A nanobody against a Hydrogenimonas TOBE domain

The starting design was a 122-residue nanobody (VHH), set with its three CDRs and part of its framework against the strands and nearby loops of a TOBE domain-containing protein from Hydrogenimonas sp. All the structures and binding outcomes described here came from computational prediction, not from experiment.

Target sequence: MNRIPATLTRIETFEGVSQLFFDADGTSLTMVGLELPKGAKVGATVTLGIKATHIIPARDIPEEMAISNALPVHIETIEKGHILSVVILRFDEIPLEAIVPADIFESLGLQENEKGYALFQASELSILEILP

Starting nanobody: QVQLVESGGGVVQAGGSLRLSCAASGSISRIKYMAWYRQAPGNVRRLVAAIGDDGSDKNYEDSVRGRFTISRDNAENTVSLQMNSLKPEDTAIYYCNVVYIPKGRHVRMSSWGQGTQVTVSS

The two are predicted to dock like this:
């Protein structure tokens, strides 16, 4: 489980569905869910979670894709396996792990120390912890 | 790109008031919200207040609730922060932030102003 520190900046609720917005070191992230976590209030410092298998590494932000979150990263290491590759990404000082099919990632041609993005859906982002 | 221009900072005595203003200009399809943050020396940047795209949904950090008022004026893409009953602990650089969808892109983006200094002397 990847962990991203952030500030809760906005909560929108309509008909039992909530959308939460966060600032993660200047990048806006969003989460959607059916229930607000206890203690979720604007201004709260939180730890966000995203599974390694739910991160899609990308060279650029897609122009014709409805993607909820795009986190700017550097490719730190690529551990190529036969079926799966483990890609360590760096968002500022925060390491993130992505686990992706090796063939598709290799065809993308991203190299270590190149810039890219970690893409993920709003529904796959969660609050792991709300700090006092 | 989107440009943010803050104004209204300065030096004020404790108990005084200031009004910050911020105008966003550029290629914007939709604003999701506008916000004010502040950063005191040696601290991380923290949210102060946020206001939604139609101006009706306002959120405040607990320490400023009842003293600060965020608003949007009749000019689109302009946000203000009325700061009353100022305290020395309100001393910080205040940053304007806009979260928006740019024209021609289908991604939510965040842009920041350069910051304006607010100094509250006791």
């Amino acid at each position: 489980m990847n962990r991203i520190p952030a500030t809760l900046t906005r909560i929108e609720t309509f008909e039992g569905v909530s959308q939460l917005f966060f600032d993660a070191d200047g990048t806006s992230l969003t989460m959607v869910g059916l229930e607000l976590p206890k203690g979720a209030k604007v201004g709260a410092t939180v730890t966000l979670g995203i599974k390694a298998t739910h991160i899609i590494p990308a060279r650029d932000i897609p122009e014709e894709m409805a993607i909820s979150n795009a986190l700017p990263v550097h490719i730190e290491t690529i551990e190529k396996g036969h079926i799966l590759s483990v890609v360590i990404l760096r968002f500022d000082e925060i390491p993130l792990e992505a686990i992706v099919p090796a063939d598709i990632f290799e065809s993308l041609g991203l190299q270590e120390n190149e810039k890219g993005y970690a893409l993920f859906q709003a529904s796959e982002l969660s609050i792991l912890e709300i700090l006092p | 790109q989107v440009q943010l221009v803050e104004s209204g900072g300065g030096v004020v005595q404790a108990g005084g008031s200031l009004r910050l203003s911020c105008a966003a200009s550029g290629s914007i399809s939709r604003i999701k919200y506008m916000a004010w943050y502040r950063q005191a020396p040696g601290n991380v940047r923290r949210l102060v207040a946020a206001i939604g795209d139609d101006g009706s949904d306002k959120n405040y950090e607990d320490s400023v609730r009842g003293r600060f008022t965020i608003s949007r004026d009749n000019a689109e893409n302009t946000v203000s922060l009325q700061m009353n009953s100022l305290k020395p602990e309100d001393t910080a650089i205040y940053y304007c932030n806009v979260v928006y969808i740019p024209k021609g892109r289908h991604v939510r983006m965040s842009s920041w102003g350069q910051g304006t200094q607010v100094t509250v002397s006791s």

Residues are numbered sequentially along each chain, not by an antibody scheme. In CDR1, Lys32 and Tyr33 lay against the target's Phe21, with the tyrosine also reaching Thr9 and Arg10. In CDR2, Asp57 formed a salt bridge with target Arg10 and Asn59 rested on target Val42. CDR3 placed Val99 on the target's Ser28, Val107 on its Ile61, and Arg108 across its Phe21 and Thr30. From the framework, Tyr37 and Trp112 met target Asp23, and Asp62 paired with target Lys41.

Every swap was made in the nanobody, and each mutant was built on and compared with the incumbent, the best design up to that point.

1. Lys32Tyr was combined with Asn59Ile. The lysine had rested on target Phe21, and the asparagine on target Val42. Predicted binding was weaker, and the starting design stayed. The mutant could not be placed reliably, so its contacts were unknown. Losing the positive charge at 32 may have mattered, but the isoleucine could equally have been responsible.

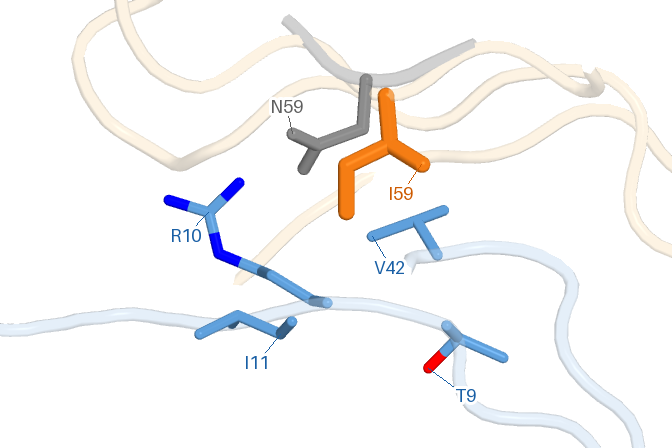
Asn59Ile, overlaid on the earlier design's pose near target Thr9, Arg10, Ile11 and Val42, with the old side chain gray, the new one orange and target residues blue. The close-ups each come from a single predicted structure, whose polar contacts are dashed; only those that persist from model to model count as bonds in the text.

2. Asn59Thr came with His106Arg in CDR3. Asn59 had contacted target Val42, while His106 only grazed the loop carrying target Glu63, Glu64 and Met65. The pair was expected to reduce affinity, and no trustworthy complex emerged. Arginine might seem a natural partner for an acidic loop, but nearby opposite charges do not guarantee a salt bridge, and neither swap could be judged alone.

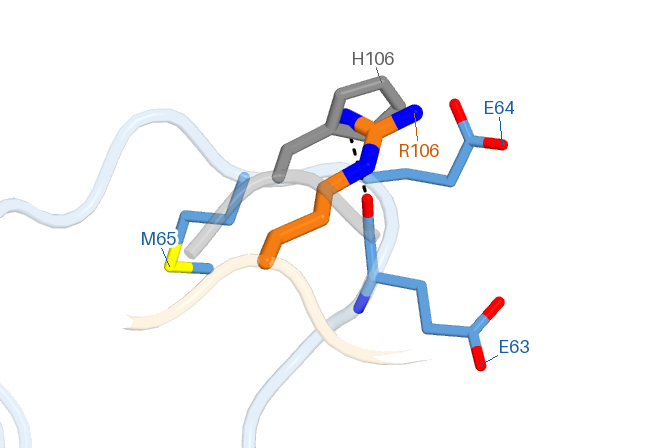
His106Arg beside target Glu63, Glu64 and Met65.

3. Tyr33Val was paired with Ser110Gln. The tyrosine had hydrogen-bonded to target Thr9 and lain over Arg10 and Phe21; the CDR3 serine had brushed target Gly26 and Ser28. Predicted binding weakened, and the binding mode became uncertain. Valine was probably too short to cover the surface the ring had spanned, though the longer glutamine may also have interfered.

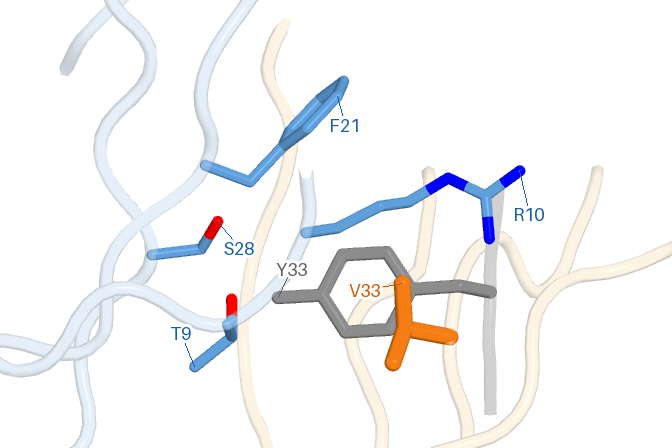
Tyr33Val with target Thr9, Arg10, Phe21 and Ser28.

4. Tyr33Trp and Asp57Tyr changed two residues that touched target Arg10, one through ring packing and the other through a salt bridge. This mutant came out weaker in predicted binding, with no dependable pose. Tyrosine could not supply the aspartate's negative charge, and two larger side chains may have crowded the arginine.

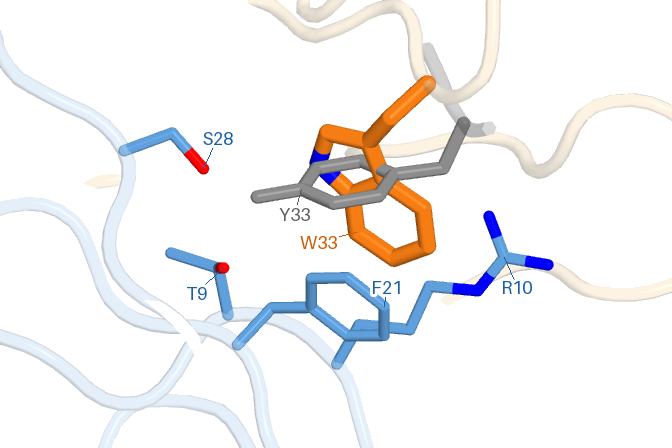
Tyr33Trp near target Thr9, Arg10, Phe21 and Ser28.

5. Tyr33Arg and Asp57Arg replaced the same ring and carboxylate on either side of target Arg10. The swaps were expected to lower affinity, and the starting design remained the incumbent. The prediction settled on no clear arrangement, but repulsion was a plausible cause, since two new positive charges had been placed next to a positive target residue.

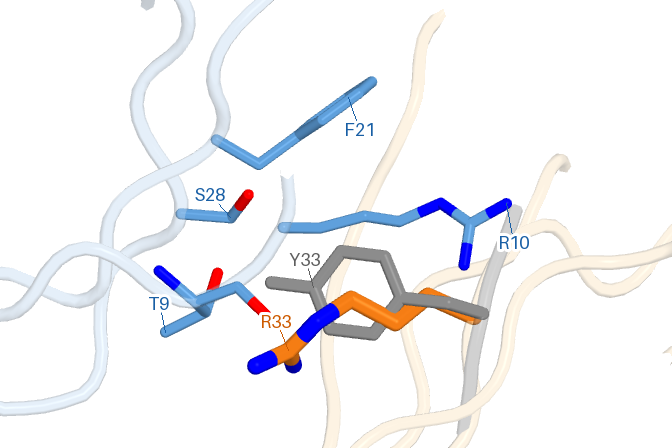
Tyr33Arg, overlaid on the earlier design's pose, with target Thr9, Arg10, Phe21 and Ser28.

6. Gly52Arg was a single swap in CDR2, where the glycine had made only glancing contact with target Arg10. Predicted binding was weaker. With no reliable complex to inspect, the cause remained an inference: there may have been little room for a side chain, and this one also shared the charge of Arg10.

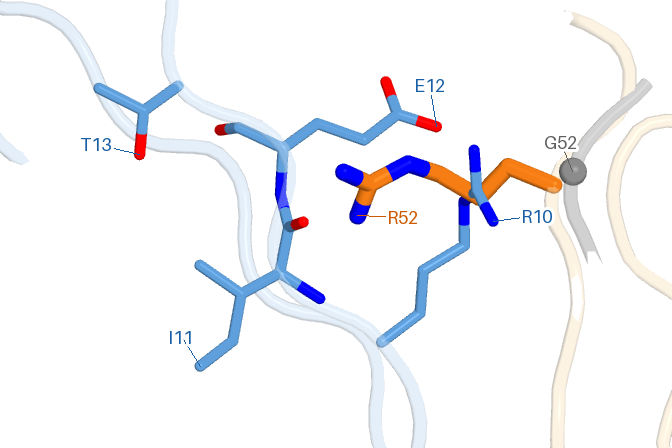
Gly52Arg, overlaid on the earlier design's pose, beside target Arg10, Ile11, Glu12 and Thr13.

7. Tyr33Phe removed the hydroxyl from the ring that had contacted target Thr9, Arg10 and Phe21, while Arg105Lys altered a CDR3 residue that just reached target Ile61. Predicted binding was stronger, and this mutant became the incumbent. Phe33 gave up the contacts with Thr9 but kept its packing on Arg10 and Phe21, and Lys105 stayed peripheral. The ring therefore seemed to matter more than the hydrogen bond, although the contacts did not explain the gain or show which swap produced it.

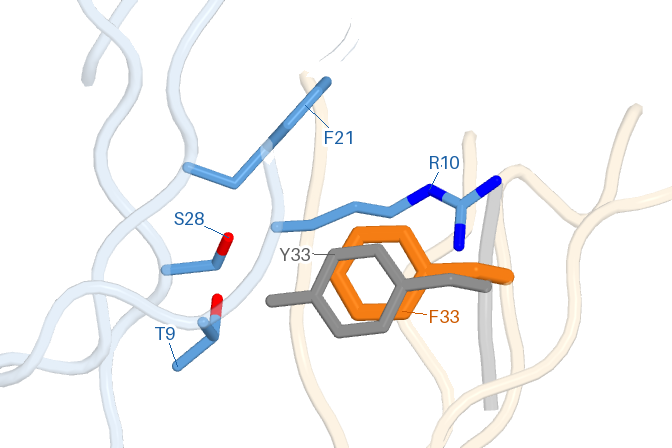
Tyr33Phe with target Thr9, Arg10, Phe21 and Ser28.

8. Lys32Arg was made together with Gly104Gln. In the incumbent, Lys32 formed a salt bridge with target Glu12 and leaned on Phe21, and Gly104 in CDR3 skimmed target Glu63. The combination was expected to enhance affinity, and both swaps were carried forward. Arg32 kept the salt bridge but lost the Phe21 contact, and Gln104 touched little. The binder's Lys105, however, now hydrogen-bonded to the backbone of target Ile61 and lay against Glu63. A better-seated CDR3 may have accounted for the gain, but neither swap was isolated.

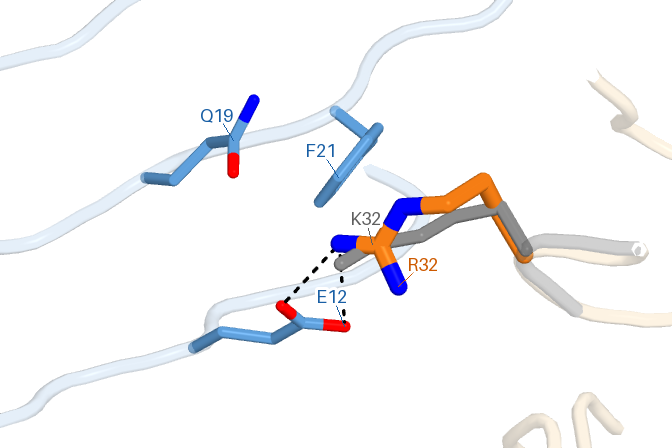
Lys32Arg near target Glu12, Gln19 and Phe21.

9. Arg32Trp replaced the salt-bridge partner of target Glu12, and Gly52Glu added a side chain at the edge of target Arg10. Predicted binding was much weaker, and the mutant had no credible pose. Tryptophan could not pair with the charge of Glu12. Glutamate should have complemented Arg10, so any harm it did, read alongside Gly52Arg, would point to a lack of space.

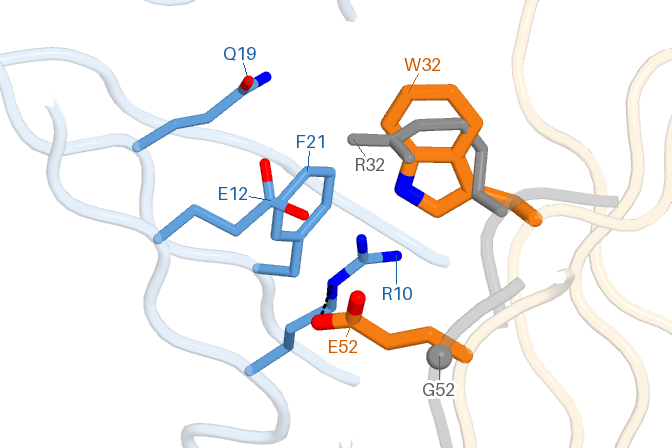
Arg32Trp and Gly52Glu with target Arg10, Glu12, Gln19 and Phe21.

10. Ile28Phe and Arg32Gly both fell in CDR1. The isoleucine had no consistent contact with the target, whereas the arginine paired with target Glu12. A large drop in affinity was predicted, and the complex was poorly defined. Removing the salt bridge was the simplest explanation, though either swap could also have changed the loop's shape.

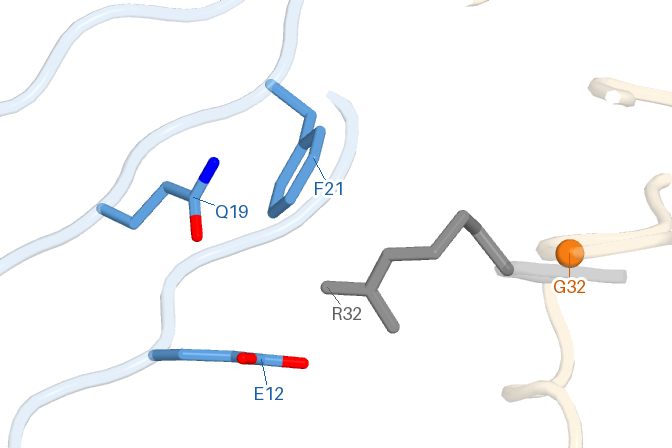
Arg32Gly beside target Glu12, Gln19 and Phe21.

11. Ile51Arg and Asp57Gly were tried in CDR2. Ile51 had been at the fringe of target Arg10, while Asp57 held it by a salt bridge, a backbone hydrogen bond and packing. Predicted binding was far weaker. Both new residues made only faint contact with Arg10, and the binder's Lys105 came away from target Glu63. Its Asp54 picked up a salt bridge to Arg10, but this apparently could not offset the loss of Asp57, the added positive charge, or both.

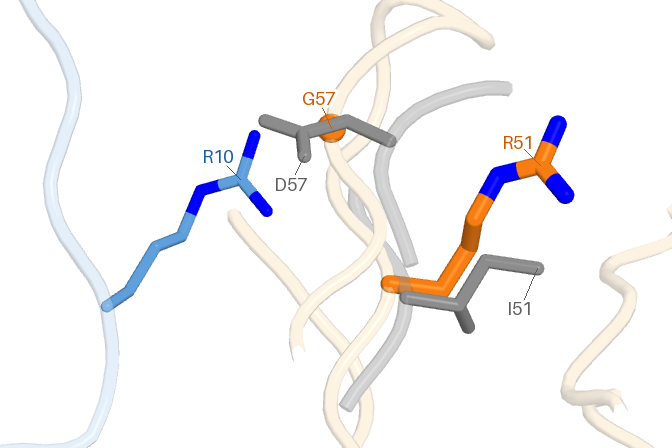
Asp57Gly and Ile51Arg around target Arg10.

12. Arg32Asn and Phe33Asp changed the neighbors that had bridged to target Glu12 and covered target Arg10 and Phe21. These swaps were expected to reduce affinity sharply, and no convincing pose was found. An aspartate near Arg10 evidently did not make up for losing both a salt bridge and an aromatic surface.

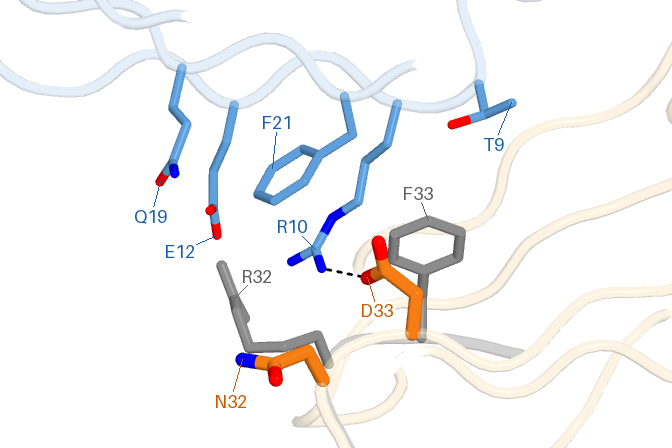
Phe33Asp and Arg32Asn with target Thr9, Arg10, Glu12, Gln19 and Phe21.

13. Lys105Glu and His106Glu put two acids into CDR3. Lys105 had contacted target Ile61 and Glu63, and His106 had made a main-chain hydrogen bond with target Ile67. Predicted binding weakened greatly, leaving mutant 8 as the incumbent. The placement was unreliable, but repulsion from target Glu63 and Glu64 was a likely reason.

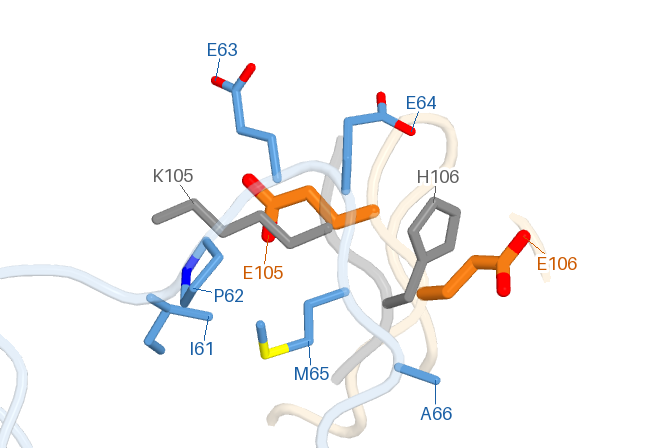
His106Glu and Lys105Glu, overlaid on the earlier design's pose, along the target loop from Ile61 to Ala66.

14. Arg108Tyr was made alone, at a CDR3 position where the arginine had lain across target Phe21 and Thr30. Predicted binding was much stronger, and the mutant took over as incumbent. Tyr108 kept both contacts, hydrogen-bonded to target Gln19, and engaged target Ser68 through packing and a main-chain hydrogen bond. Around it, the binder's Arg32 gained a hydrogen bond to Gln19, and both Arg32 and Val99 closed onto Phe21. Lys105 lost its hydrogen bond to target Ile61 and its contact with Glu63. A rigid ring with a polar tip probably suited this aromatic patch and its polar rim better than a flexible, charged chain.

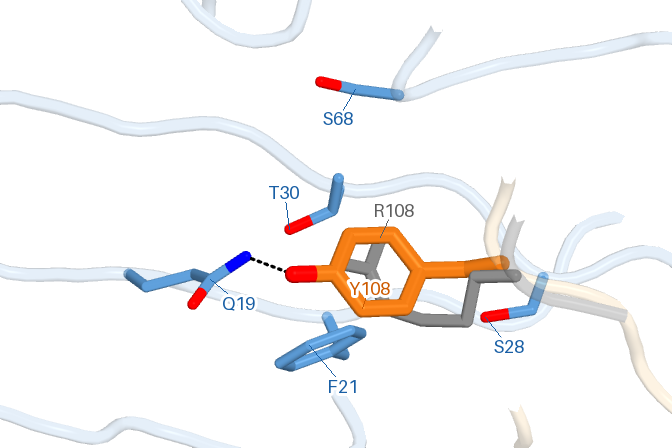
Arg108Tyr among target Gln19, Phe21, Ser28, Thr30 and Ser68.

15. Val99Gly and Val107Pro replaced two CDR3 valines. The first had sat on target Phe21 and Ser28, and the second against target Ile61, Ile67, Asn69 and Ala70. Affinity was predicted to fall steeply, and the mutant could not be positioned with confidence. Glycine would have left a gap, and proline may have distorted the backbone between binder residues 106 and 108, both hydrogen-bonded to the target's main chain.

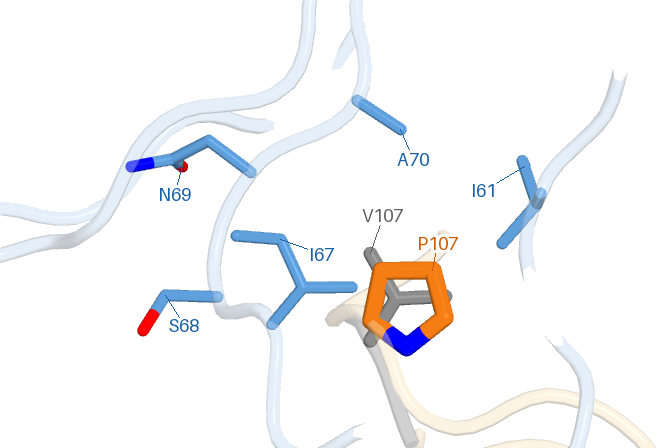
Val107Pro with target Ile61, Ile67, Ser68, Asn69 and Ala70.

16. Arg32Lys restored the original residue and was accompanied by Ile51Val. Arg32 had contacted target Glu12, Gln19 and Phe21, while Ile51 scarcely reached target Arg10. Predicted binding was essentially unchanged, so the incumbent stayed. Lys32 retained the salt bridge and the Phe21 packing without the Gln19 hydrogen bond, and Val51 remained marginal. Either long, positive side chain appeared to serve at 32.

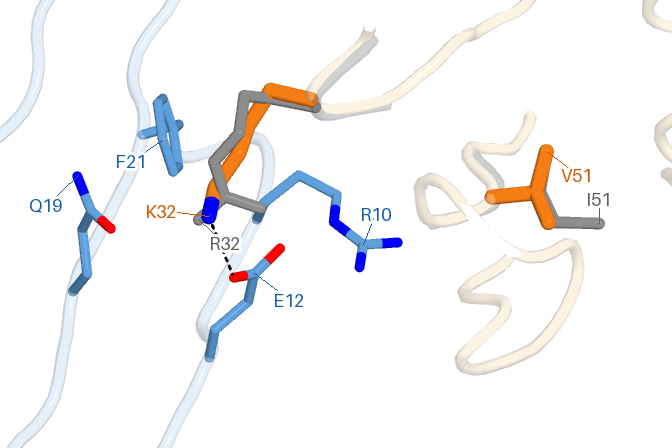
Arg32Lys and Ile51Val with target Arg10, Glu12, Gln19 and Phe21.

17. Val99Ile added one carbon to a side chain seated on target Phe21 and Ser28. The swap was expected to reduce affinity and was not kept. Ile99 touched the same residues, but the binder's Trp112 lost its packing on target Asp23. The extra bulk may have nudged the adjacent framework away from the target.

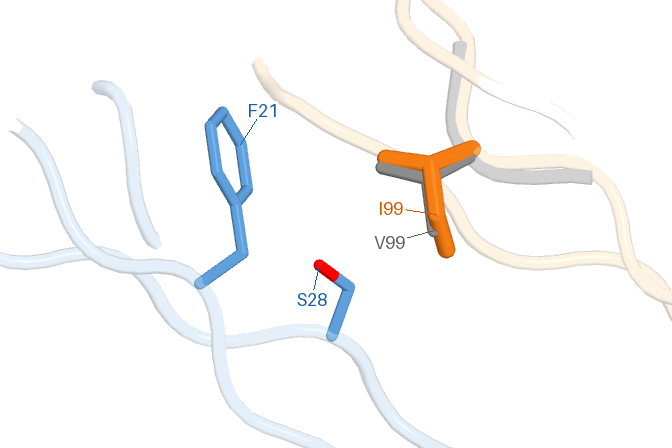
Val99Ile against target Phe21 and Ser28.

18. Phe33Trp enlarged the ring that lay on target Arg10 and Phe21. Predicted binding was weaker. Trp33 contacted target Thr9 and Arg10 but left Phe21, and the binder's Trp112 again lost its contact with target Asp23. The indole seemed too large to sit where the phenyl ring had.

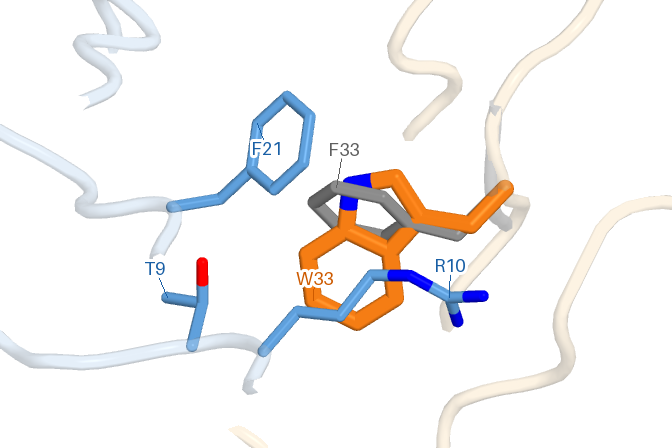
Phe33Trp with target Thr9, Arg10 and Phe21.

The best design overall was mutant 14, which carried Lys32Arg, Tyr33Phe, Gly104Gln, Arg105Lys and Arg108Tyr. Its interface was modelled with confidence, and its predicted binding was far stronger than that of the starting design.

Final nanobody: QVQLVESGGGVVQAGGSLRLSCAASGSISRIRFMAWYRQAPGNVRRLVAAIGDDGSDKNYEDSVRGRFTISRDNAENTVSLQMNSLKPEDTAIYYCNVVYIPKQKHVYMSSWGQGTQVTVSS

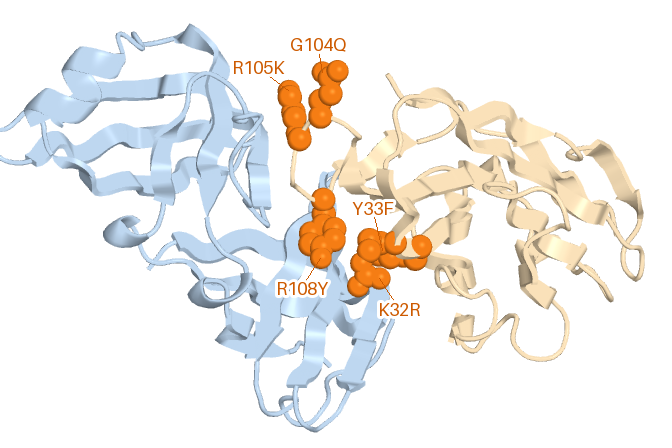
The whole final complex, with the target pale blue, the binder pale orange and the side chains that differ from the start as orange spheres.

The predictions favored a binder that closely surrounded the target's Phe21. Tyrosine at binder position 108 was the clearest gain, offering a ring for Phe21 and Thr30 and a hydrogen bond to Gln19. A six-membered aromatic ring at 33 and valine at 99 completed the cluster. Beside it, the favored designs matched the target's charges, with arginine or lysine at 32 for Glu12 and aspartate at 57 for Arg10. They also kept Val107 against target Ile61 and Ile67, the main-chain hydrogen bonds from binder residues 106 and 108, and Trp112 on target Asp23 and Gly26.

The changes to avoid, on the evidence of single swaps, were extra bulk at binder positions 33 and 99 and arginine in place of Gly52. Less certainly, because they came in pairs, the predictions also disfavored removing either salt bridge, losing the ring at 33, adding positive charge around target Arg10, placing acids opposite target Glu63 and Glu64, and putting glycine at 99 or proline at 107.